Biochemist: The target is the sensory histidine kinase UhpB from Enterobacteriaceae, perhaps just one domain of it. The site is awkward: Trp86, Met93 and Val95 offer a greasy patch, but Arg91, Arg137 and Asp89 put charges around it, and serines and threonines line the rest. A binder has to cover the grease without stranding the charges.

The target sequence: MYDSVRRLLGRLRPRQLDDLSLEQAVRSLMREMELESRGIVSHLDWRIDEPTLSEGQRVTLFRVCQEGLNNIVKHANASAVTLQGWQQDDRLMLVIEDDGCGLPPGSGQQGFGLAGMRERVKALGGTLAISCTHGTRVSVSLPLRSHHV

The binder, a 64-residue miniprotein, starts as: GVEILEELEDMVEFEFGGRLYFMFIRKNKPEPYIVDTSGRRLPERIARRLIRLVRKAERERRRQ

Computed backbone of the complex, before any changes:
Amino acid sequence: MYDSVRRLLGRLRPRQLDDLSLEQAVRSLMREMELESRGIVSHLDWRIDEPTLSEGQRVTLFRVCQEGLNNIVKHANASAVTLQGWQQDDRLMLVIEDDGCGLPPGSGQQGFGLAGMRERVKALGGTLAISCTHGTRVSVSLPLRSHHV
Amino acid sequence: GVEILEELEDMVEFEFGGRLYFMFIRKNKPEPYIVDTSGRRLPERIARRLIRLVRKAERERRRQ
Repeated sequence: MYDSVRRLLGRLRPRQLDDLSLEQAVRSLMREMELESRGIVSHLDWRIDEPTLSEGQRVTLFRVCQEGLNNIVKHANASAVTLQGWQQDDRLMLVIEDDGCGLPPGSGQQGFGLAGMRERVKALGGTLAISCTHGTRVSVSLPLRSHHV
Repeated sequence: GVEILEELEDMVEFEFGGRLYFMFIRKNKPEPYIVDTSGRRLPERIARRLIRLVRKAERERRRQ
């Protein structure tokens, strides 16, 4: 019983967000994954107005970045990755894209990490899409407003 | 051709020519608009062509 509550609380908030803005946490994540030493050129274009984000949105976006970047590092054989976040009308947009050969069979569609993230994004009223046609592309769209409005 | 990835009431996410686009549908506006992944709106002439293709693809998805 205690373990179930502790797991839920631990899964709701990454420690990186205790002391960093979401942008800073994402930049730190990209640095920690040692992309350059792996031969991967990285680019971050972050145009999200963080005070408009709910805590759930902050946590979810970080986890999507983390899982998306992890999949690229482990599987994509990419030479470049771009991460773009911005706001469009009433939606928050995030796209993670690489120039690799796509994800290995079973990881793009059946990847447990991304499947879990799709459900978390859906719970916030958003969508998570994955495309492997020209490298790997993970896109997230979240509404900026509460579903009660 | 157009490949629809996600279809919502206010937005359609699609691929065309290997690039990712988003068509936004505003309730009080007569026409949707399209942006790329940098958030830049496509010129109206190009957007109209893509909107037509997206709507055709939407109809085809509904027919089974």

Structural biologist: Everything we discuss, structures and outcomes alike, is computed; no assay stands behind it. Each design is compared with the parent, the best design so far.

Biochemist: Start with E13P + S38R. On the binder, Glu13 hydrogen-bonds to target Ser139, and Ser38 uses its backbone to hydrogen-bond to target Arg47. Stronger binder, weaker binder, or no change?

Structural biologist: Weaker binder, by a large predicted margin, so the parent stays as it was. The modelled complex is too uncertain to read new contacts from, and with two edits made together, neither can be blamed.

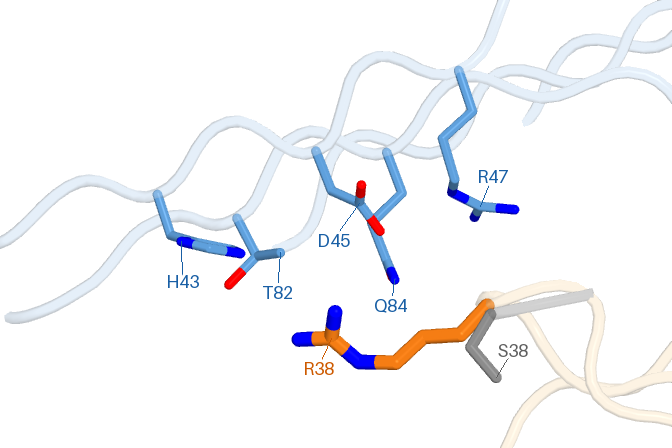
Close-up of S38R laid onto the earlier design's pose, near target residues Arg47 and Gln84, with the old side chain gray, the new one orange and the target blue. Dashes in these pictures mark polar contacts in a single prediction; the discussion ignores those that don't recur across predictions.

Biochemist: Next, L8A + F24M + S38R. Leu8 rests on Thr127, Phe24 covers Gln88, Arg91 and Met93, and Ser38 has its backbone bond to Arg47. How does this design compare with the parent?

Structural biologist: It probably outperforms the parent, and all three edits carry forward. Ala8 has only a marginal contact with Arg91, and Met24 keeps just Gln88. Arg38 retains the backbone bond to Arg47. Nearby, Leu5 now reaches Ala129 and Glu6 reaches Leu128. Those gains may offset the trimmed side chains, but the contacts don't say which edit helps.

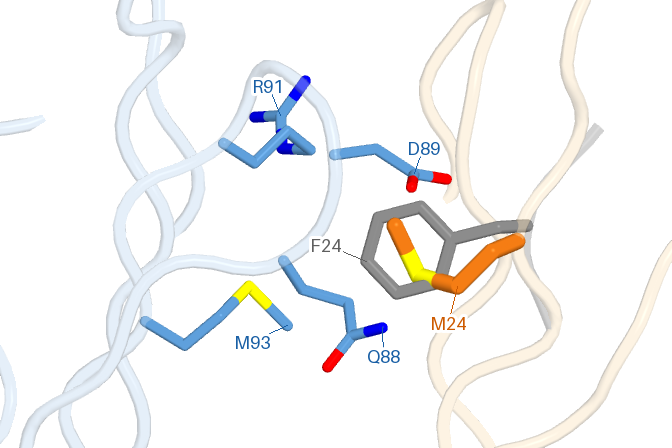
Close-up of F24M, with target residues Gln88, Asp89, Arg91 and Met93.

Biochemist: Could E3R + M11V + D36N give the binder a tighter hold? Glu3 has no steady contact, Met11 covers Arg91, Met93 and Ser141, and Asp36 only grazes Trp86.

Structural biologist: No, a looser hold is predicted, and the parent stands. Arg3 gains a hydrogen bond to Thr133, while Val11 keeps only Arg91. Asn36 still grazes Trp86. Elsewhere, Glu13 hydrogen-bonds to Thr127, and Phe22 adds Val95 and Ser139. With that mix of gains and losses, the contacts don't explain the result.

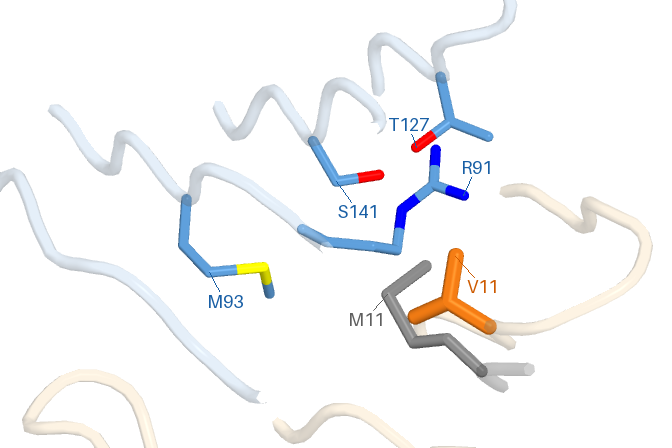
Close-up of M11V, with target residues Arg91, Met93, Thr127 and Ser141.

Biochemist: What is the binding outcome of M24S + R26K + Y33L? Met24 sits against Gln88 and Arg26 against Asp89. Tyr33 hydrogen-bonds to both Gln88 and Asp89 and also lies against Asp89.

Structural biologist: A large reduction, by prediction, so none of these is kept. No trustworthy model of the complex emerges. One likely contributor is Leu33, whose side chain can't hydrogen-bond to Gln88 or Asp89 as tyrosine does.

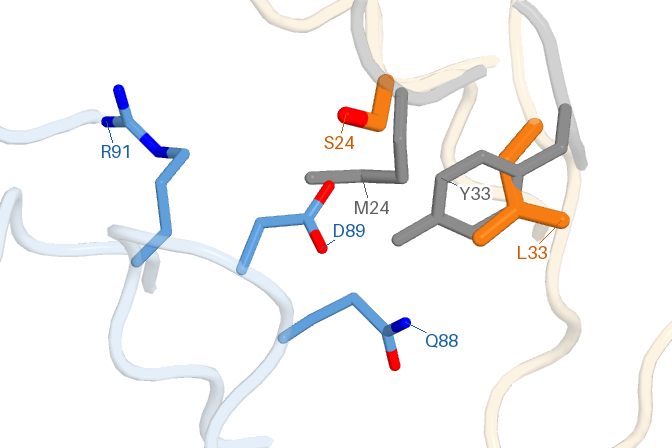
Close-up of Y33L + M24S laid onto the earlier design's pose, with target residues Gln88, Asp89 and Arg91.

Biochemist: Does T37Q + R38A + G39S represent an improvement? Thr37 leans on Val95, Arg38 has its backbone bond to Arg47, and Gly39 has slight contact with Arg47, Trp86 and Gln88.

Structural biologist: No, a marked regression is expected, and the parent is unchanged. Again the predicted pose is too unsure to interpret. Alanine still has a backbone, so R38A needn't cost the Arg47 bond by itself. With three neighboring residues changed at once, the cause stays open.

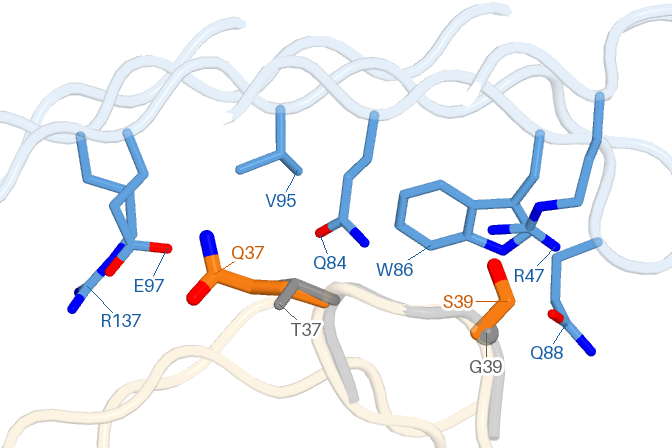
Close-up of T37Q + G39S laid onto the earlier design's pose, with target residues Arg47, Gln84, Trp86 and Val95 among those drawn.

Biochemist: Now M11V + E13P. Met11 touches Arg91, Met93 and Ser141, and Glu13 hydrogen-bonds to Ser139. Which bin?

Structural biologist: Stronger binder, as modelled, and both edits join the parent. Val11 keeps Arg91 and Ser141, and Pro13 sits on Ala129. Phe22 gains Val95 and Ser139, while Leu5 moves from Ala129 to Ser131. Glu6 loses Leu128 and Arg26 loses Asp89. Plausibly, nonpolar proline suits Ala129 better than a charged glutamate would, though the two edits aren't separated.

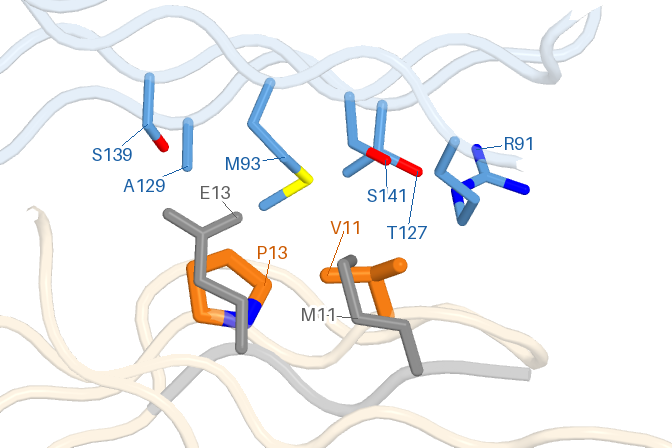
Close-up of M11V + E13P, with target residues Arg91, Met93, Ala129, Ser139 and Ser141 among those drawn.

Biochemist: Evaluate V11F + E15L + Y33R against that parent. Val11 touches Arg91 and Ser141. Glu15 hydrogen-bonds to Ser131 and His134 and forms a salt bridge with Arg137. Tyr33 hydrogen-bonds to Asp89.

Structural biologist: It probably underperforms the parent badly, so the parent holds. Phe11 actually spreads over Arg91, Met93, Thr127 and Ser141, and Arg33 makes a salt bridge with Asp89. But Leu15 has only weak contact with Ser131 and Thr133, and Thr37 loses both Gln84 and Val95. A likely factor is that uncharged leucine leaves Arg137 without its partner.

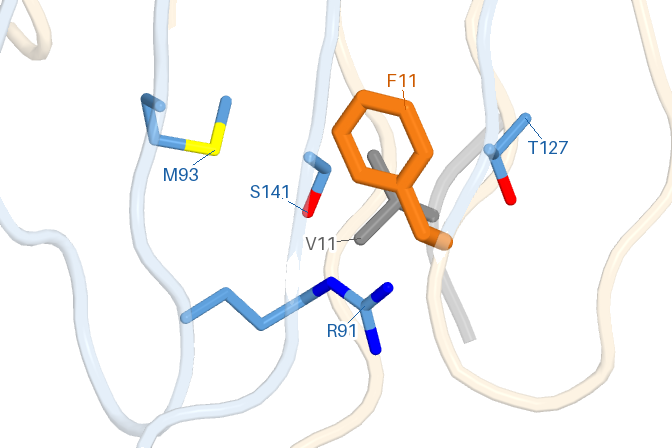
Close-up of V11F, with target residues Arg91, Met93, Thr127 and Ser141.

Biochemist: Could E3R + E9P + R63A tighten the hold? Glu3 has a faint contact with Thr133, and Glu9 and Arg63 have no steady contact at all.

Structural biologist: Yes, a tighter hold is predicted, and all three edits are carried forward. Arg3 now hydrogen-bonds to Ser131 and Thr133, and Met24 adds Arg91. Pro9 and Ala63 still touch nothing steadily. Arginine's polar side chain suits those two hydroxyl residues, which may account for part of the gain, but the edits weren't tested apart.

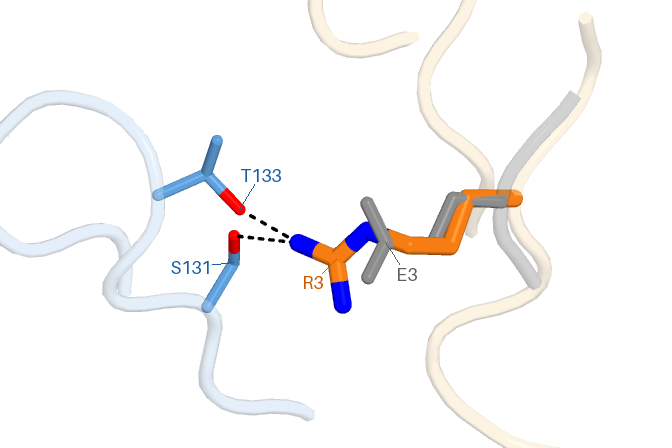
Close-up of E3R, with target residues Ser131 and Thr133.

Biochemist: What's the outcome of D10V + L20M? Asp10 lies against Arg91 and forms a salt bridge with it, while Leu20 covers Val95 and Arg137.

Structural biologist: A large predicted reduction; the parent stays. Val10 still touches Arg91 but can't form a salt bridge, and Met20 keeps only Arg137. Glu15 picks up Thr133, yet Arg3 and Leu5 both lose Ser131, and Glu6 loses Thr127. Losing the negative charge opposite Arg91 probably hurts.

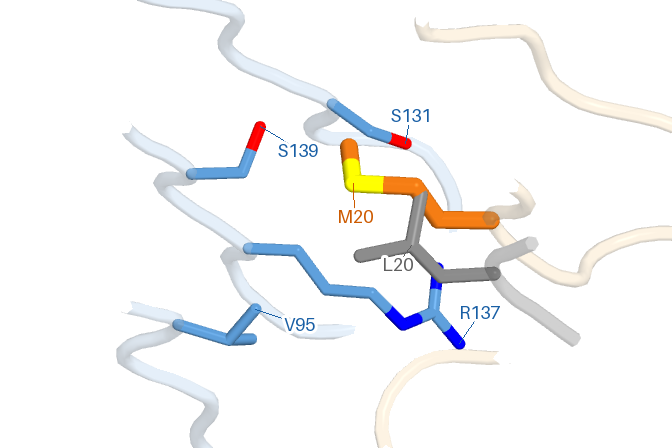
Close-up of L20M, with target residues Val95, Ser131, Arg137 and Ser139.

Biochemist: Does E6Q + L20A improve on the parent? Glu6 sits on Thr127, and Leu20 again covers Val95 and Arg137.

Structural biologist: No, a steep regression is predicted, and neither edit is kept. Gln6 stays on Thr127, but Ala20 retains only Arg137. Glu15 gains a hydrogen bond to Thr133. Gly18 loses its backbone bond to Arg137, and Thr37 its hydrogen bond to Gln84. Alanine is probably too small to cover Val95.

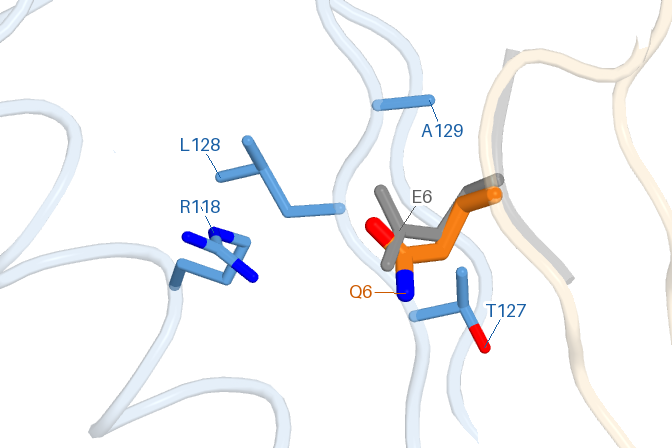
Close-up of E6Q, with target residues Arg118, Thr127, Leu128 and Ala129.

Biochemist: Sort D10K + G18F + D36N. Asp10 has the Arg91 salt bridge, Gly18 bonds to Arg137 through its backbone, and Asp36 brushes Trp86.

Structural biologist: Weaker binder, and far weaker by prediction, so the parent remains. The model gives no dependable placement. Lys10 would set a positive charge where Asp10 met positive Arg91, a likely source of repulsion, though the other edits may contribute.

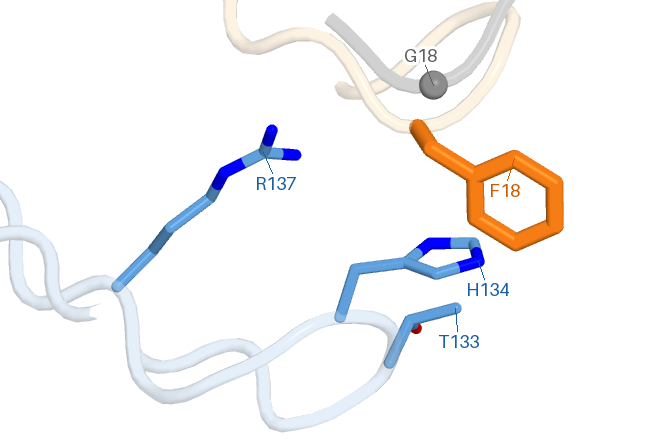
Close-up of G18F laid onto the earlier design's pose, with target residues Thr133, His134 and Arg137.

Biochemist: How does E6H + E15W + V35N compare? Glu6 touches Thr127, Glu15 hydrogen-bonds to Ser131 and pairs with Arg137, and Val35 rests on Gln88.

Structural biologist: It probably underperforms the parent by a wide margin, and nothing carries over. The pose is too uncertain to trace contacts. Tryptophan has no negative charge to offer Arg137, so E15W is a reasonable suspect, but not an isolated one.

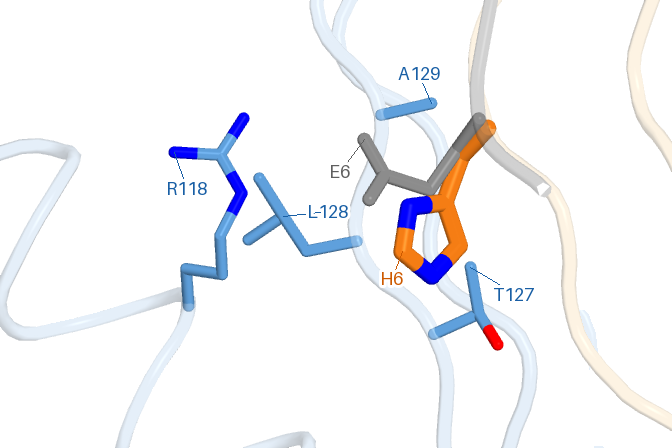
Close-up of E6H laid onto the earlier design's pose, with target residues Arg118, Thr127, Leu128 and Ala129.

Biochemist: Could M24Y + Y33R + R38A give a tighter hold? Met24 covers Gln88, Arg91 and Met93. Tyr33 touches Gln88 and Asp89 and hydrogen-bonds to Asp89. Arg38 has its backbone bond to Arg47.

Structural biologist: No, a much looser hold is expected, and the parent stands. Oddly, the modelled contacts look respectable. Tyr24 hydrogen-bonds to Asp89 while touching Arg91 and Met93, Arg33 forms a salt bridge with Asp89, and Ala38 keeps the backbone bond. Thr37 and Gly39 even gain backbone bonds to Gln84 and Gln88. Residues 24 and 33 both give up Gln88, but that hardly explains so large a drop.

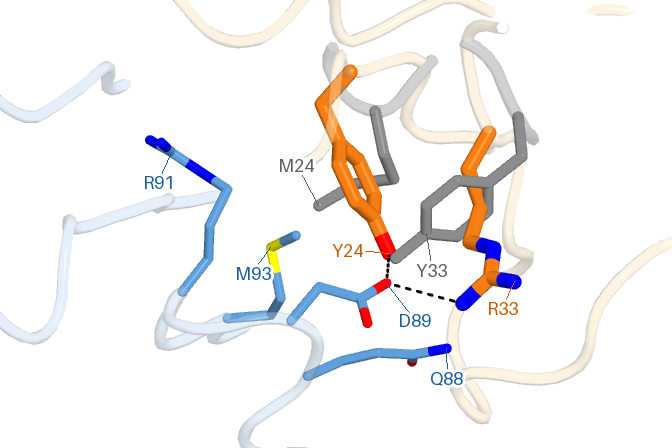
Close-up of M24Y + Y33R, with target residues Gln88, Asp89, Arg91 and Met93.

Biochemist: And the outcome of M24S + Y33R, with the same Met24 and Tyr33 contacts at stake?

Structural biologist: Another large reduction, as computed, leaving the parent unchanged. There is no reliable pose this time. Serine is small and polar, so it probably can't replace methionine's nonpolar cover over Met93. Arg33 changes too, so the loss isn't serine's alone to explain.

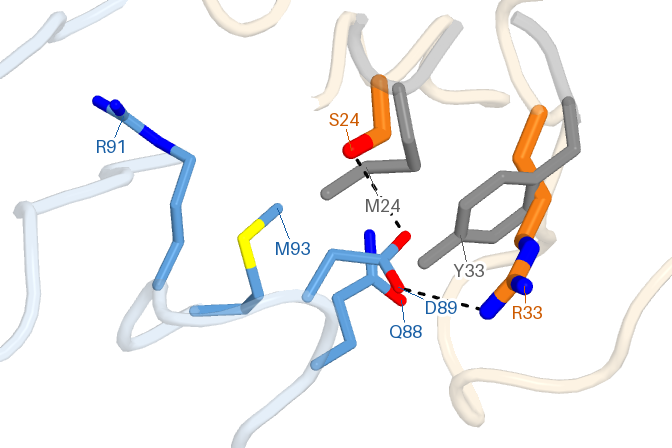
Close-up of M24S + Y33R, with target residues Gln88, Asp89, Arg91 and Met93.

Biochemist: Is R3F + F22M an improvement? Arg3 hydrogen-bonds to Ser131 and Thr133, and Phe22 spans Trp86, Met93, Val95 and Ser139.

Structural biologist: No, a severe regression is predicted, so both are dropped. Phe3 finds no steady partner, and Met22 keeps only Met93. Pro13 gains Thr127, Glu15 gains Thr133 and Thr37 hydrogen-bonds to Glu97. Against that, Glu15 and Gly18 both lose Arg137, and Leu20 loses Val95. Phenylalanine's side chain can't make Arg3's hydrogen bonds, which likely adds to the damage.

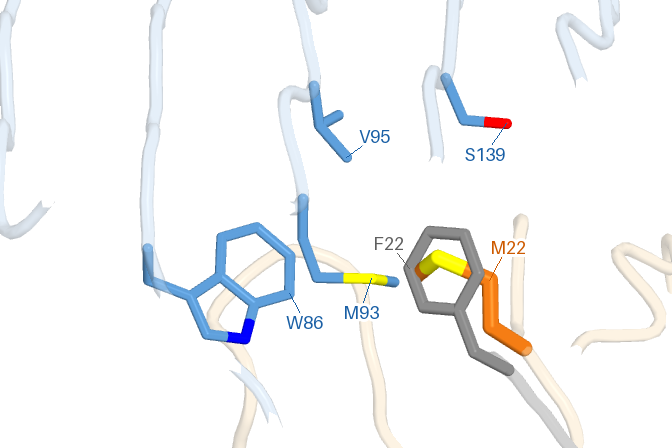
Close-up of F22M, with target residues Trp86, Met93, Val95 and Ser139.

Biochemist: Which bin for D10P + L20W + F22R? Asp10 pairs with Arg91, Leu20 covers Val95 and Arg137, and Phe22 spans the greasy patch.

Structural biologist: Weaker binder, again by a large predicted margin; the parent is kept. No pose is clear enough to describe. Arg22 would bring a charge to the nonpolar surface of Trp86, Met93 and Val95, a probable mismatch, though all three positions changed.

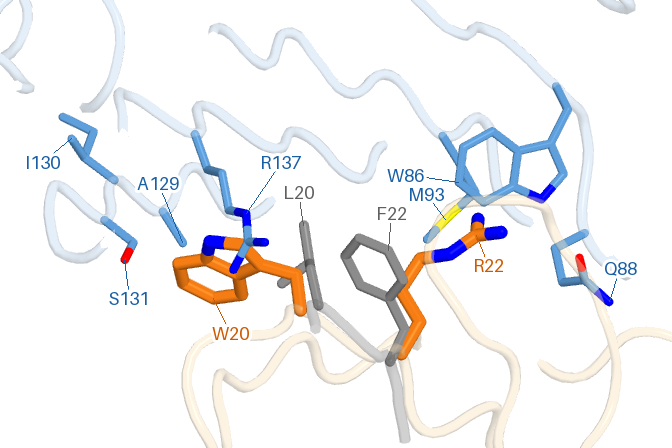
Close-up of L20W + F22R laid onto the earlier design's pose, with target residues Trp86, Met93, Ser131 and Arg137 among those drawn.

Biochemist: Evaluate F22M + R38Q. Phe22 has the same four contacts, and Arg38 its backbone bond to Arg47.

Structural biologist: It probably falls far short of the parent, which stays. Met22 holds Trp86 and Met93 but loses Val95 and Ser139. Gln38 keeps the backbone bond. Thr37 touches Glu97 but loses its hydrogen bond to Gln84, and Met24 loses Arg91. Methionine lacks the aromatic ring that phenylalanine offers this patch, a plausible part of the cost.

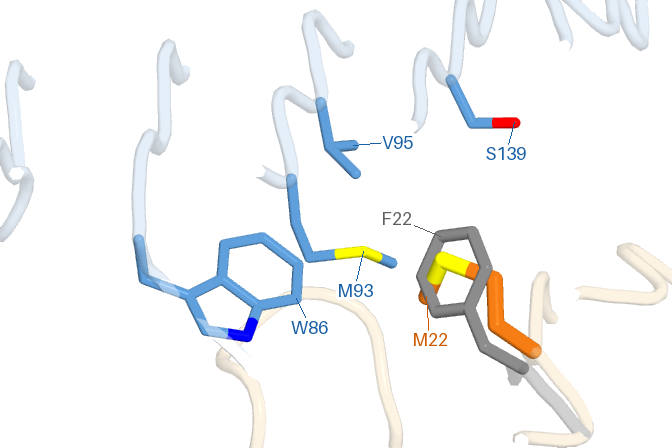
Close-up of F22M, with target residues Trp86, Met93, Val95 and Ser139.

Biochemist: Could L5Y + M24R tighten things? Leu5 rests on Ser131, and Met24 on Gln88, Arg91 and Met93.

Structural biologist: No, a far looser hold is predicted, and the parent is untouched. The complex isn't modelled with confidence. Arg24 would place positive charge near Arg91, so repulsion is likely, but L5Y can't be excluded.

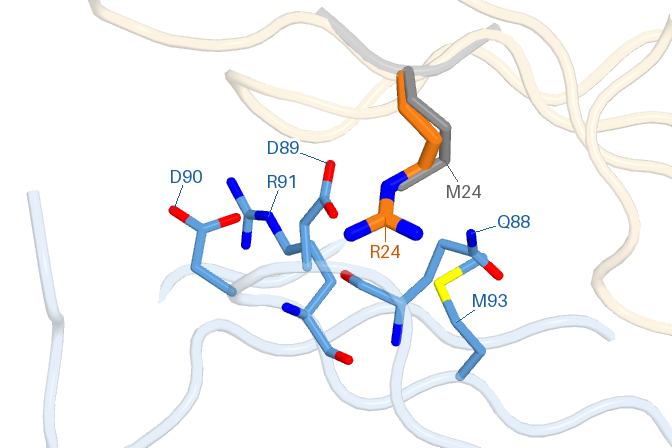
Close-up of M24R laid onto the earlier design's pose, with target residues Gln88, Asp89, Arg91 and Met93 among those drawn.

Biochemist: So which design ends up best?

Structural biologist: The parent that took in E3R + E9P + R63A. It also carries L8A, F24M, S38R, M11V and E13P, and it is predicted to bind far better than the starting design.

The final binder: GVRILEEAPDVVPFEFGGRLYFMMIRKNKPEPYIVDTRGRRLPERIARRLIRLVRKAERERRAQ

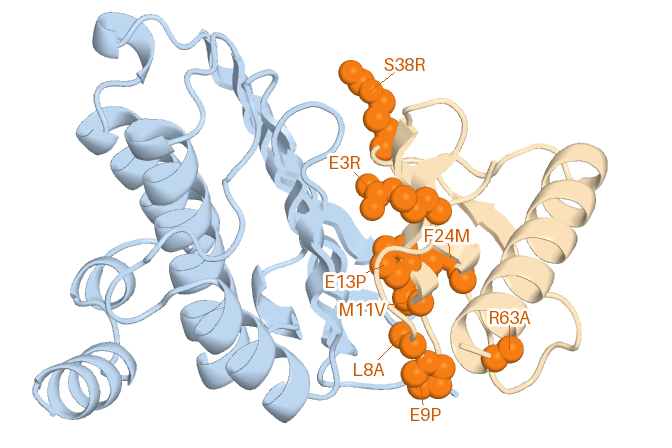
The whole final complex, with the target pale blue, the binder pale orange and the side chains that differ from the start shown as orange spheres.

Biochemist: What does this target want from a binder, then?

Structural biologist: The predictions favor a nonpolar center with charges matched around it. Phe22 is the core, over Trp86, Met93 and Val95; designs with methionine or arginine there all fare much worse. Leu20 beside it covers Val95 and Arg137, and methionine, alanine and tryptophan each appear only in losing designs. At 24, methionine is favored, while serine, tyrosine and arginine come with heavy losses.

Biochemist: And the charges?

Structural biologist: Keep acids facing the target's arginines: Asp10 for Arg91, Glu15 for Arg137. No replacement at either position appears in a winning design. Keep Tyr33 by Asp89; arginine there can form a salt bridge, yet its designs still lose. Arg3 suits Ser131 and Thr133, and Pro13 suits Ala129.

Biochemist: How firm is all that?

Structural biologist: Every design combined edits, so each lesson is a tendency, not a proven single effect. M11V, E13P, S38R and E3R each appear in both a losing and a winning design, so company matters. At 38, the bond to Arg47 comes from the backbone and survives several side chains, so arginine's own benefit is unclear. What to avoid is clearer: positive charge near Arg91, polar or shrunken side chains over the greasy patch, and uncharged replacements for Asp10 or Glu15.